# Nanobody mutations against a bacterial cyclic diguanosine monophosphate-binding protein

Target sequence: MDERRKFSRILFDTKARLFTESQVWETRILDLSLNGALVASPNDFSPEGNSLSLAFSLPESDVEVQMQTLIAHQKPGMIGLKCEHIDVESISHLRRMVELNLGDASLLNRELEHFIESHEKGD

Starting nanobody, numbered sequentially along the chain: DVQLQASGGGSVQAGGSLRLSCVASQNTSGFYMMGWYRQVPGSQRERVALIFLDDIFYAGSVEGRFTISRDNAKNSIYLQMNNLKPEDSAVYYCRASHGGTYWGQGTQVTVSS

Here is the predicted structure of the unmutated complex.
């Protein structure tokens, strides 16, 4: 069984919010990683720009993860979000969830390297 | 605004050791990524060692010789550099992230053969 697929399936139906200072939409997580998320397109999705906050609760927890994102792509029914900013508490919870779902240190290290490289390209 | 102050560079003969320090002007417990990069004139900065949360990553050329550590009580990170080689000569910079990216001023490390 693919460890990444188990992690994605676990979060497949998790409710989430996309929001700005003035707009809020309800959605669901389709796929999640340290670098961003794929979410279902909300009804009447009409953002004024490409910057959005994403918030969701972890499975079986009252812990909320929040990240600032950019819309990286839009496809019919789906929006790809790239993580731009995340606080230490949220990234800690995500890292732990990814670790638990992957179950393999090599795969986790690869995901962490991709995250680090993404931040370095922003330099 | 975060300020990072790097220190501890100097001149040493090959096989020697140096310890670099980087002190932040703010509490480092909120930083999820902190590390050391180095640059030789005419080249891009390269990653040397990085702490991401509790995970540590080293460049292959320094693994086993360099050790990065963090002391949040002192708002500091360190780089212990052992068995130094002339190829380690560079300006070393500390870098930190919590929302934006912040760089310290460089500290020169010179290793003579």
């Amino acid at each position: 069984m693919d460890e990444r697929r188990k992690f994605s399936r676990i979060l497949f139906d998790t409710k989430a919010r996309l929001f700005t200072e003035s707009q809020v939409w309800e959605t669901r997580i389709l796929d999640l990683s340290l670098n961003g998320a794929l979410v279902a397109s909300p009804n009447d999705f009409s953002p004024e720009g490409n910057s959005l906050s994403l918030a969701f609760s972890l499975p079986e927890s009252d812990v909320e993860v929040q990240m600032q994102t950019l819309i990286a792509h839009q496809k019919p029914g789906m929006i790809g979000l790239k993580c731009e900013h995340i606080d230490v508490e949220s990234i800690s919870h995500l890292r732990r969830m990814v670790e638990l779902n992957l179950g393999d240190a090599s795969l986790l290290n690869r995901e962490l390297e991709h995250f680090i490289e993404s931040h370095e390209k922003g330099d | 605004d975060v300020q990072l102050q790097a220190s501890g560079g100097g001149s040493v003969q090959a096989g020697g050791s140096l310890r670099l320090s980087c002190v932040a002007s703010q509490n480092t417990s909120g930083f999820y990524m902190m590390g050391w990069y180095r640059q030789v004139p005419g080249s891009q900065r390269e990653r040397v060692a990085l702490i991401f949360l509790d995970d540590i990553f080293y460049a292959g050329s320094v693994e086993g010789r360099f050790t990065i550590s963090r002391d949040n009580a002192k708002n500091s990170i360190y780089l212990q550099m052992n068995n130094l080689k002339p190829e380690d000569s560079a300006v070393y910079y500390c870098r930190a992230s919590h929302g934006g990216t912040y760089w310290g001023q460089g500290t020169q490390v010179t290793v003579s053969s």

All structures and outcomes here are computational predictions, and none has been measured experimentally.

## Step 1: T101→S

T101→S in CDR3 is predicted to be neutral. The threonine only grazes target D123, and serine makes no lasting contact, so little seems to depend on the missing methyl group. Binder F57 also loses touch with target E113. The starting design remains the parent sequence.

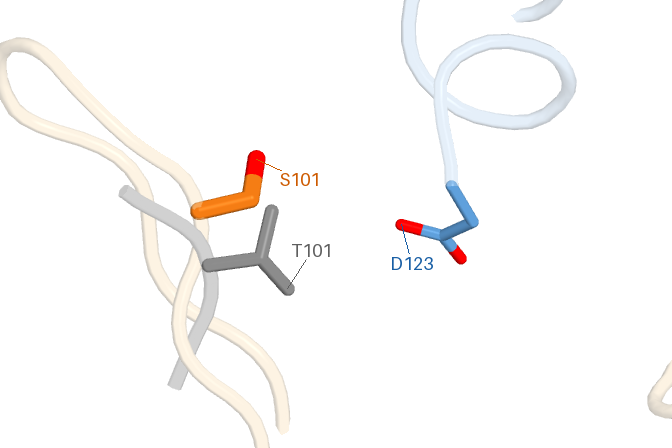
T101→S near target D123, with the old side chain gray, the new one orange and target residues blue. In every panel, a dashed line is a polar contact in that particular model; the text counts only contacts that most of the models share.

## Step 2: F57→Y

F57→Y in CDR2 gives a large predicted loss and is discarded. The phenylalanine lies against L112, E113 and I116 on a target helix, whereas the variant cannot be placed reliably. The added hydroxyl may be hard to accommodate on this largely nonpolar surface.

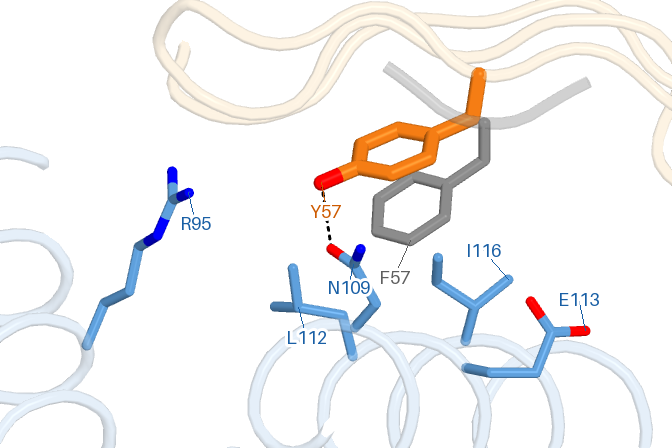
F57→Y with target R95, N109, L112, E113 and I116.

## Step 3: D55→M

D55→M in CDR2 is predicted to be strongly deleterious. The aspartate forms a salt bridge with target R95 and touches L112. The variant has no dependable binding mode, possibly because methionine offers the arginine no good polar partner. The parent sequence stands.

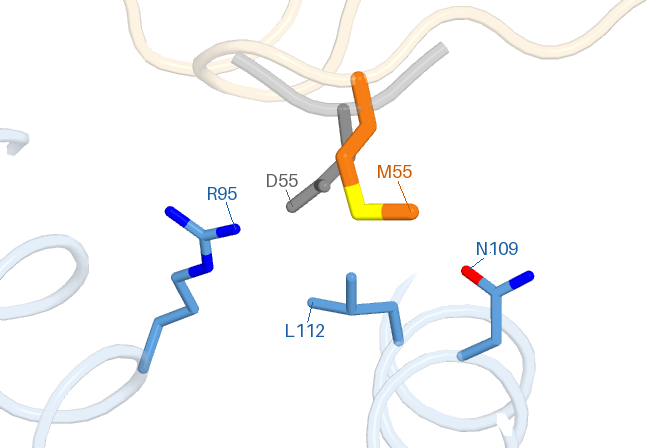
D55→M with target R95, N109 and L112.

## Step 4: Y32→L

With Y32→L in CDR1, the modelled interface deteriorates sharply, and the mutation is dropped. The tyrosine covers target I86, V88, I91, F115 and H119, and hydrogen-bonds to H119. The variant's position is uncertain, but leucine probably cannot span so broad a patch, and it lacks the hydroxyl.

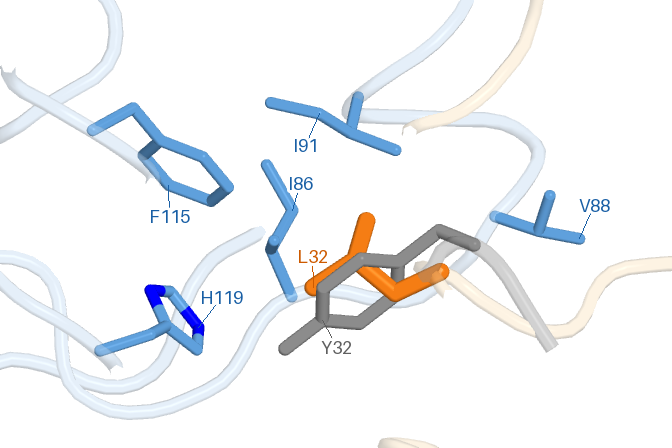
Y32→L overlaid on the parent's pose, with target I86, V88, I91, F115 and H119.

## Step 5: G30→R

G30→R in CDR1 is predicted to be harmless, but brings no gain and is not kept. Glycine and arginine both merely brush target V88, suggesting a peripheral position with room for a long, charged side chain.

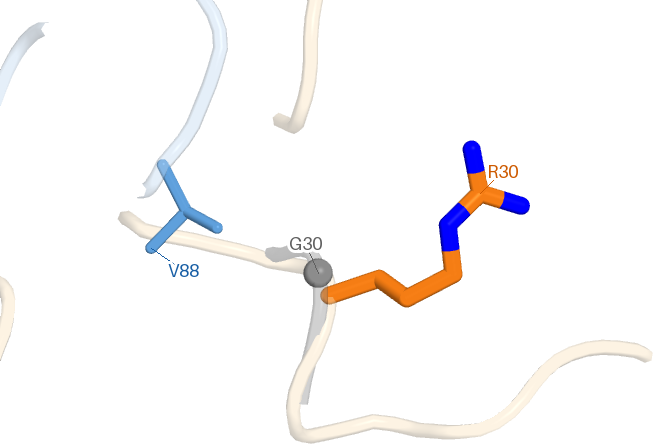
G30→R near target V88.

## Step 6: G99→Y

The modelled interface improves with G99→Y in CDR3. The glycine scarcely reaches target H85, whereas tyrosine rests against H85 and D87 and adds a backbone hydrogen bond to H85. This wider coverage of the target's strand and adjoining loop appears to outweigh the lost contact between binder M33 and target H119. The variant becomes the parent sequence.

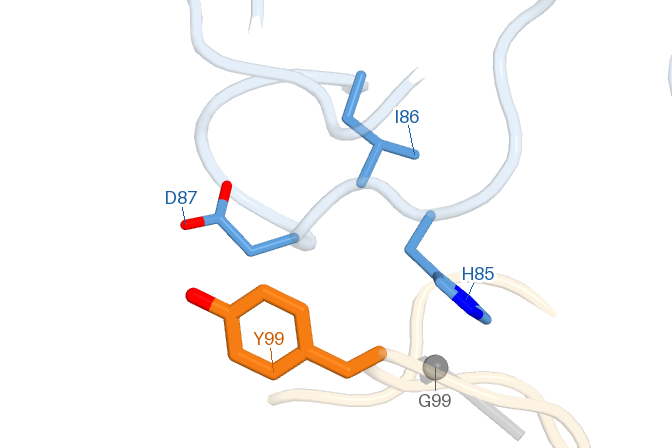
G99→Y with target H85, I86 and D87.

## Step 7: R95→Y

R95→Y in the binder's CDR3 is predicted to be harmful and is rejected. The arginine hydrogen-bonds to the backbone of target H119 and forms a salt bridge with D123. Tyrosine merely leans on target E120, and binder W103 loses contact with D123. A positive charge likely suits this acidic end of the target better.

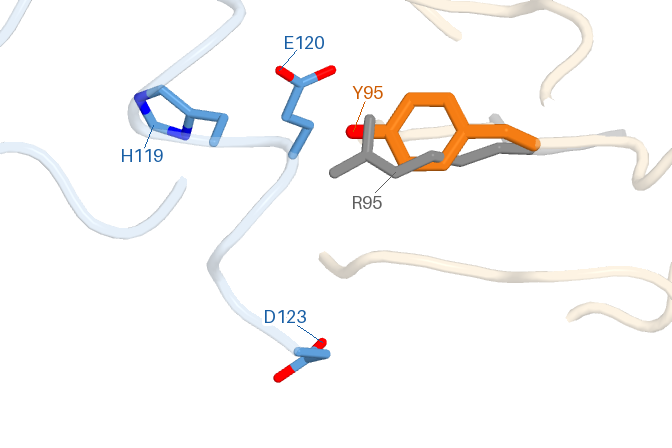
Binder R95→Y with target H119, E120 and D123.

## Step 8: L50→E

A large predicted loss follows L50→E in CDR2, so the parent sequence is unchanged. The leucine meets target I116, while the variant yields no trustworthy complex. A carboxylate would plausibly be costly to bury against isoleucine, particularly with acidic target residues nearby.

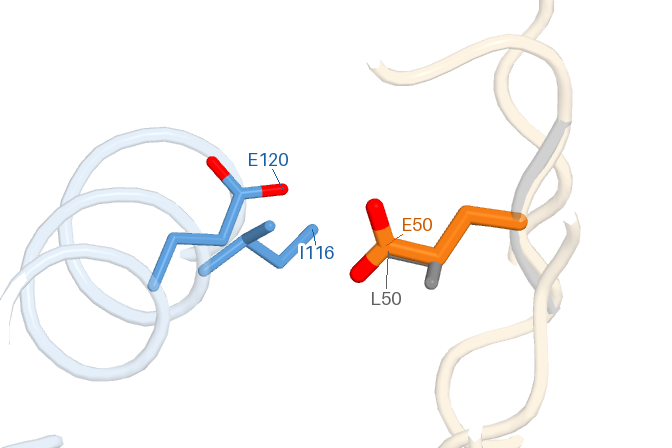
L50→E overlaid on the parent's pose, with target I116 and E120.

## Step 9: F52→L

F52→L in CDR2 is predicted to be neutral and is not adopted. The phenylalanine sits among target I91, L112, F115 and I116, and leucine retains all but I91. Nonpolar bulk therefore seems sufficient here, even without a ring.

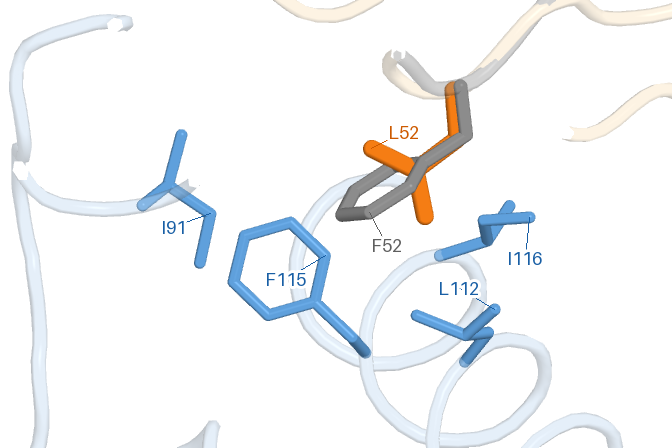
F52→L with target I91, L112, F115 and I116.

## Step 10: S97→K and H98→N

Together, S97→K and H98→N in CDR3 are predicted to be beneficial, and both enter the parent sequence. Serine has no stable target contact, whereas the longer lysine lies against target H119. Histidine skims target I86 and D87, and asparagine skims only I86. Binder R47 and L53 gain contacts with target I116 and S92, respectively, while binder W103 loses contact with D123. The gain cannot be assigned to either mutation alone.

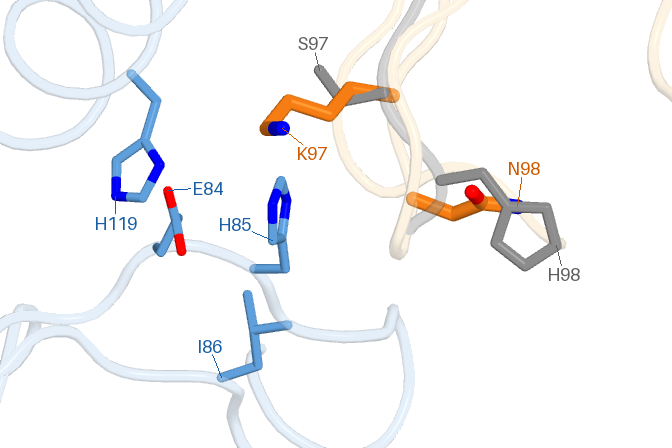
S97→K and H98→N with target E84, H85, I86 and H119.

## Step 11: T101→S

On the updated parent sequence, T101→S again gives no predicted gain or loss. Serine now sits against target D123, which threonine hardly touches, and binder R47 gains a salt bridge with target E117. These added contacts bring no evident advantage, and threonine stays.

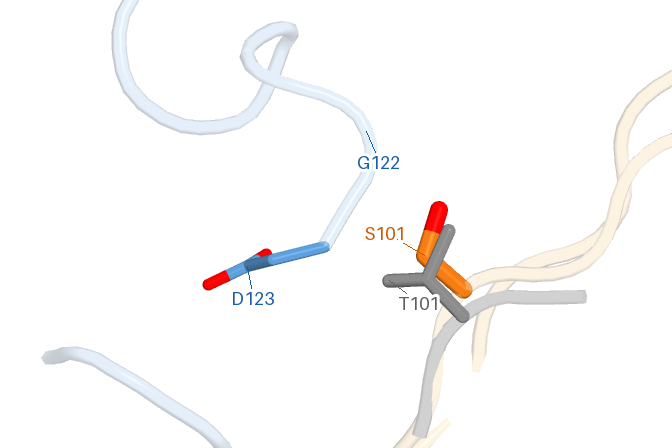
T101→S with target G122 and D123.

## Step 12: Y32→W and F52→W

Combining Y32→W in CDR1 with F52→W in CDR2 is predicted to be very harmful, and neither is kept. Both tryptophans preserve their predecessors' contacts. W32 also reaches target H119 and hydrogen-bonds to the I86 backbone, while W52 reaches target R95. Binder R47 loses contact with target I116, but the contacts do not explain so large a loss. Crowding is possible, and either mutation could be responsible.

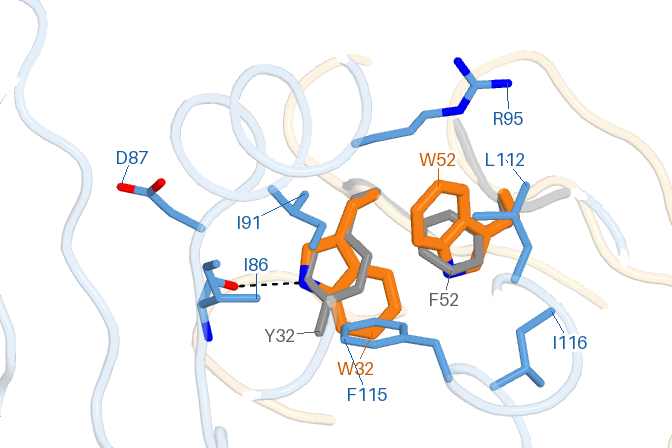
Y32→W and F52→W with target I86, D87, I91, R95, L112, F115 and I116.

## Step 13: F31→Y and F52→Y

The modelled interface deteriorates severely with F31→Y in CDR1 and F52→Y in CDR2, and both are discarded. F31 only grazes target V88, while F52 occupies the hydrophobic patch around target F115. The variant has no reliable placement. Burying a hydroxyl at position 52 is a plausible cause, although the two effects are not separated.

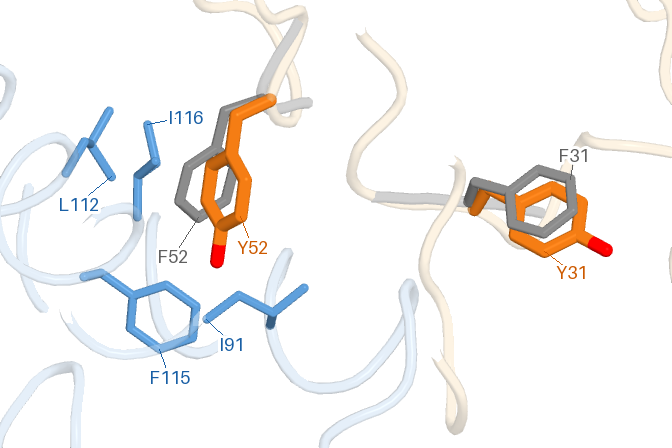
F31→Y and F52→Y overlaid on the parent's pose, with target I91, L112, F115 and I116.

## Step 14: D55→Y

D55→Y in CDR2 is predicted to be helpful and joins the parent sequence. Tyrosine replaces the salt bridge to target R95 with a hydrogen bond, keeps the L112 contact, and also lies against R95 and L108. Alongside the methionine result on an earlier parent, this suggests that the position needs a polar partner for the arginine, though not necessarily a charged one.

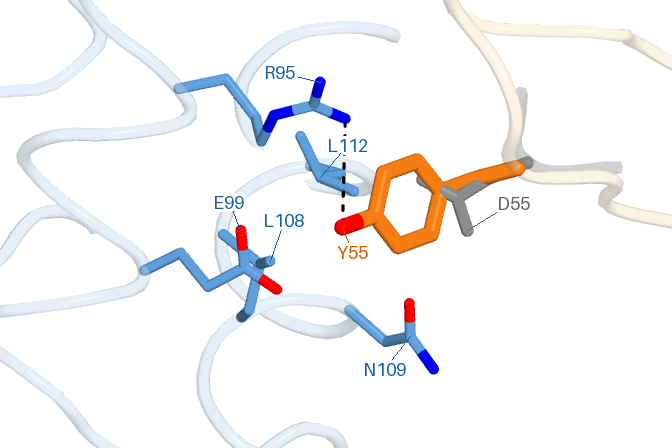
D55→Y with target R95, E99, L108, N109 and L112.

## Step 15: L50→A

L50→A in CDR2 is predicted to be neutral, and leucine is retained. Alanine nearly gives up the contact with target I116. Binder M33 loses target F115 and I116, and binder L53 loses I91, while binder R47 gains salt bridges with E113 and E117 that may compensate. The earlier loss with glutamate thus probably reflects its charge more than the removal of leucine.

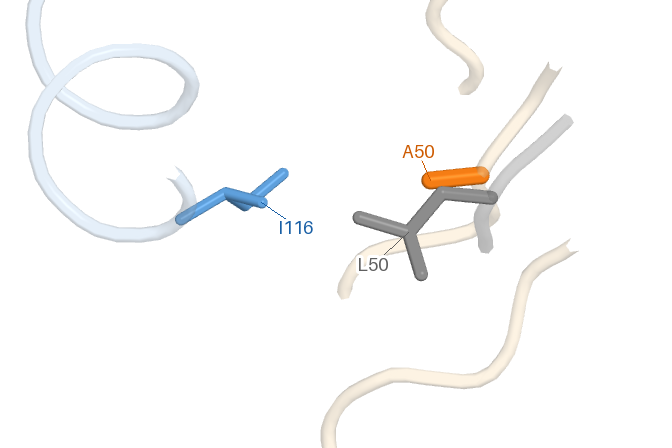
L50→A near target I116.

## Step 16: K97→L

K97→L in CDR3 is predicted to be deleterious and is not carried forward. Lysine rests along target H119, which leucine hardly reaches, and binder L53 loses contact with target I91. Lysine's length, or its charge near the target's acidic end, may account for the difference.

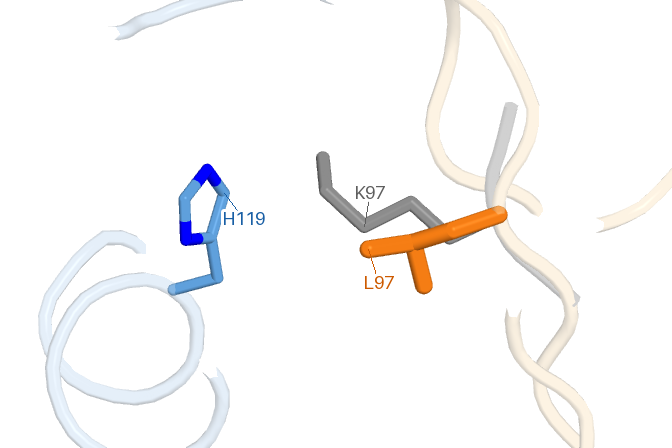
K97→L near target H119.

## Step 17: L53→T

L53→T in CDR2 brings a large predicted loss and is rejected. Leucine fits against I91, S92 and R95 on a target helix, whereas threonine only brushes them. Binder M33 also loses contact with target F115. The shorter, more polar side chain probably leaves this surface poorly covered.

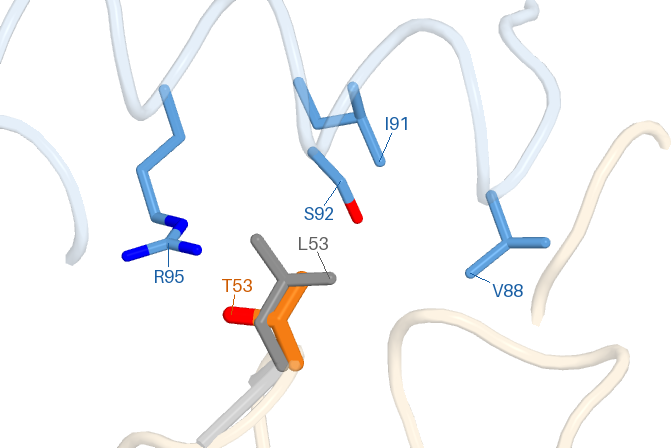
L53→T with target V88, I91, S92 and R95.

## Step 18: D54→Y

With D54→Y in CDR2, the modelled interface deteriorates, so aspartate stays. In the parent sequence, D54 forms a salt bridge with target R95. Tyrosine makes only glancing contact with that arginine, and binder L53 loses target I91. Unlike at position 55, the ring appears to offer nothing in exchange for the charge.

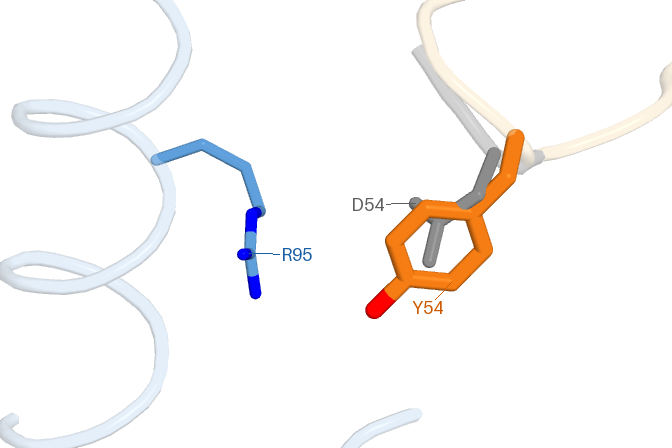
D54→Y near target R95.

## Final design

The best design is the parent sequence from step 14, which carries D55→Y, S97→K, H98→N and G99→Y. It shows a large predicted gain over the start, and its interface is modelled with confidence.

Final sequence: DVQLQASGGGSVQAGGSLRLSCVASQNTSGFYMMGWYRQVPGSQRERVALIFLDYIFYAGSVEGRFTISRDNAKNSIYLQMNNLKPEDSAVYYCRAKNYGTYWGQGTQVTVSS

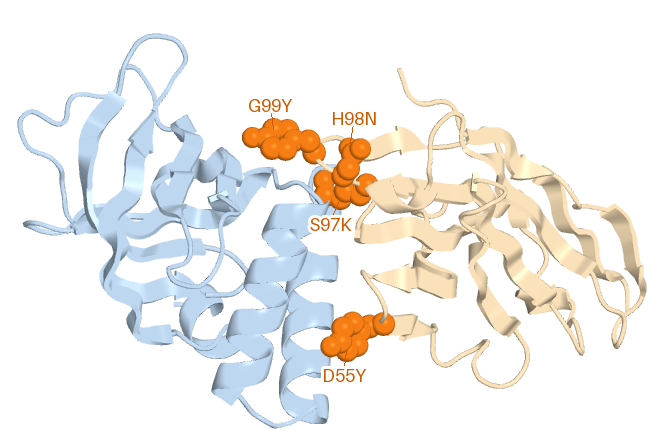
The final complex, with the target pale blue, the binder pale orange and side chains that differ from the start as orange spheres.

## What the predictions favor

The predictions favor close nonpolar coverage of target I86, V88, I91, L112, F115 and I116. Binder Y32, L53 and F57 appear central, since the single substitution tried at each is strongly deleterious. Binder position 52 accepts phenylalanine or leucine, and position 50 accepts leucine or alanine.

Around this core, the favored side chains match the target's polar groups. Target R95 is best served by an aspartate at binder position 54 and a hydrogen-bonding tyrosine at 55. Target H119 and D123 favor long, basic residues at binder positions 95 and 97, and the strand and loop at target H85 to D87 favor tyrosine over glycine at binder position 99. Framework Y37 and R47 engage target E120, though neither is varied. Binder positions 30 and 101 appear permissive.

The predictions argue against an acid at binder position 50, a hydroxyl on F57, methionine at 55, smaller residues at 32 or 53, and removal of the charges at 54, 95 or 97. Paired tryptophans at 32 and 52 and paired tyrosines at 31 and 52 are also disfavored, and the tryptophans show that additional contacts need not mean a better modelled interface.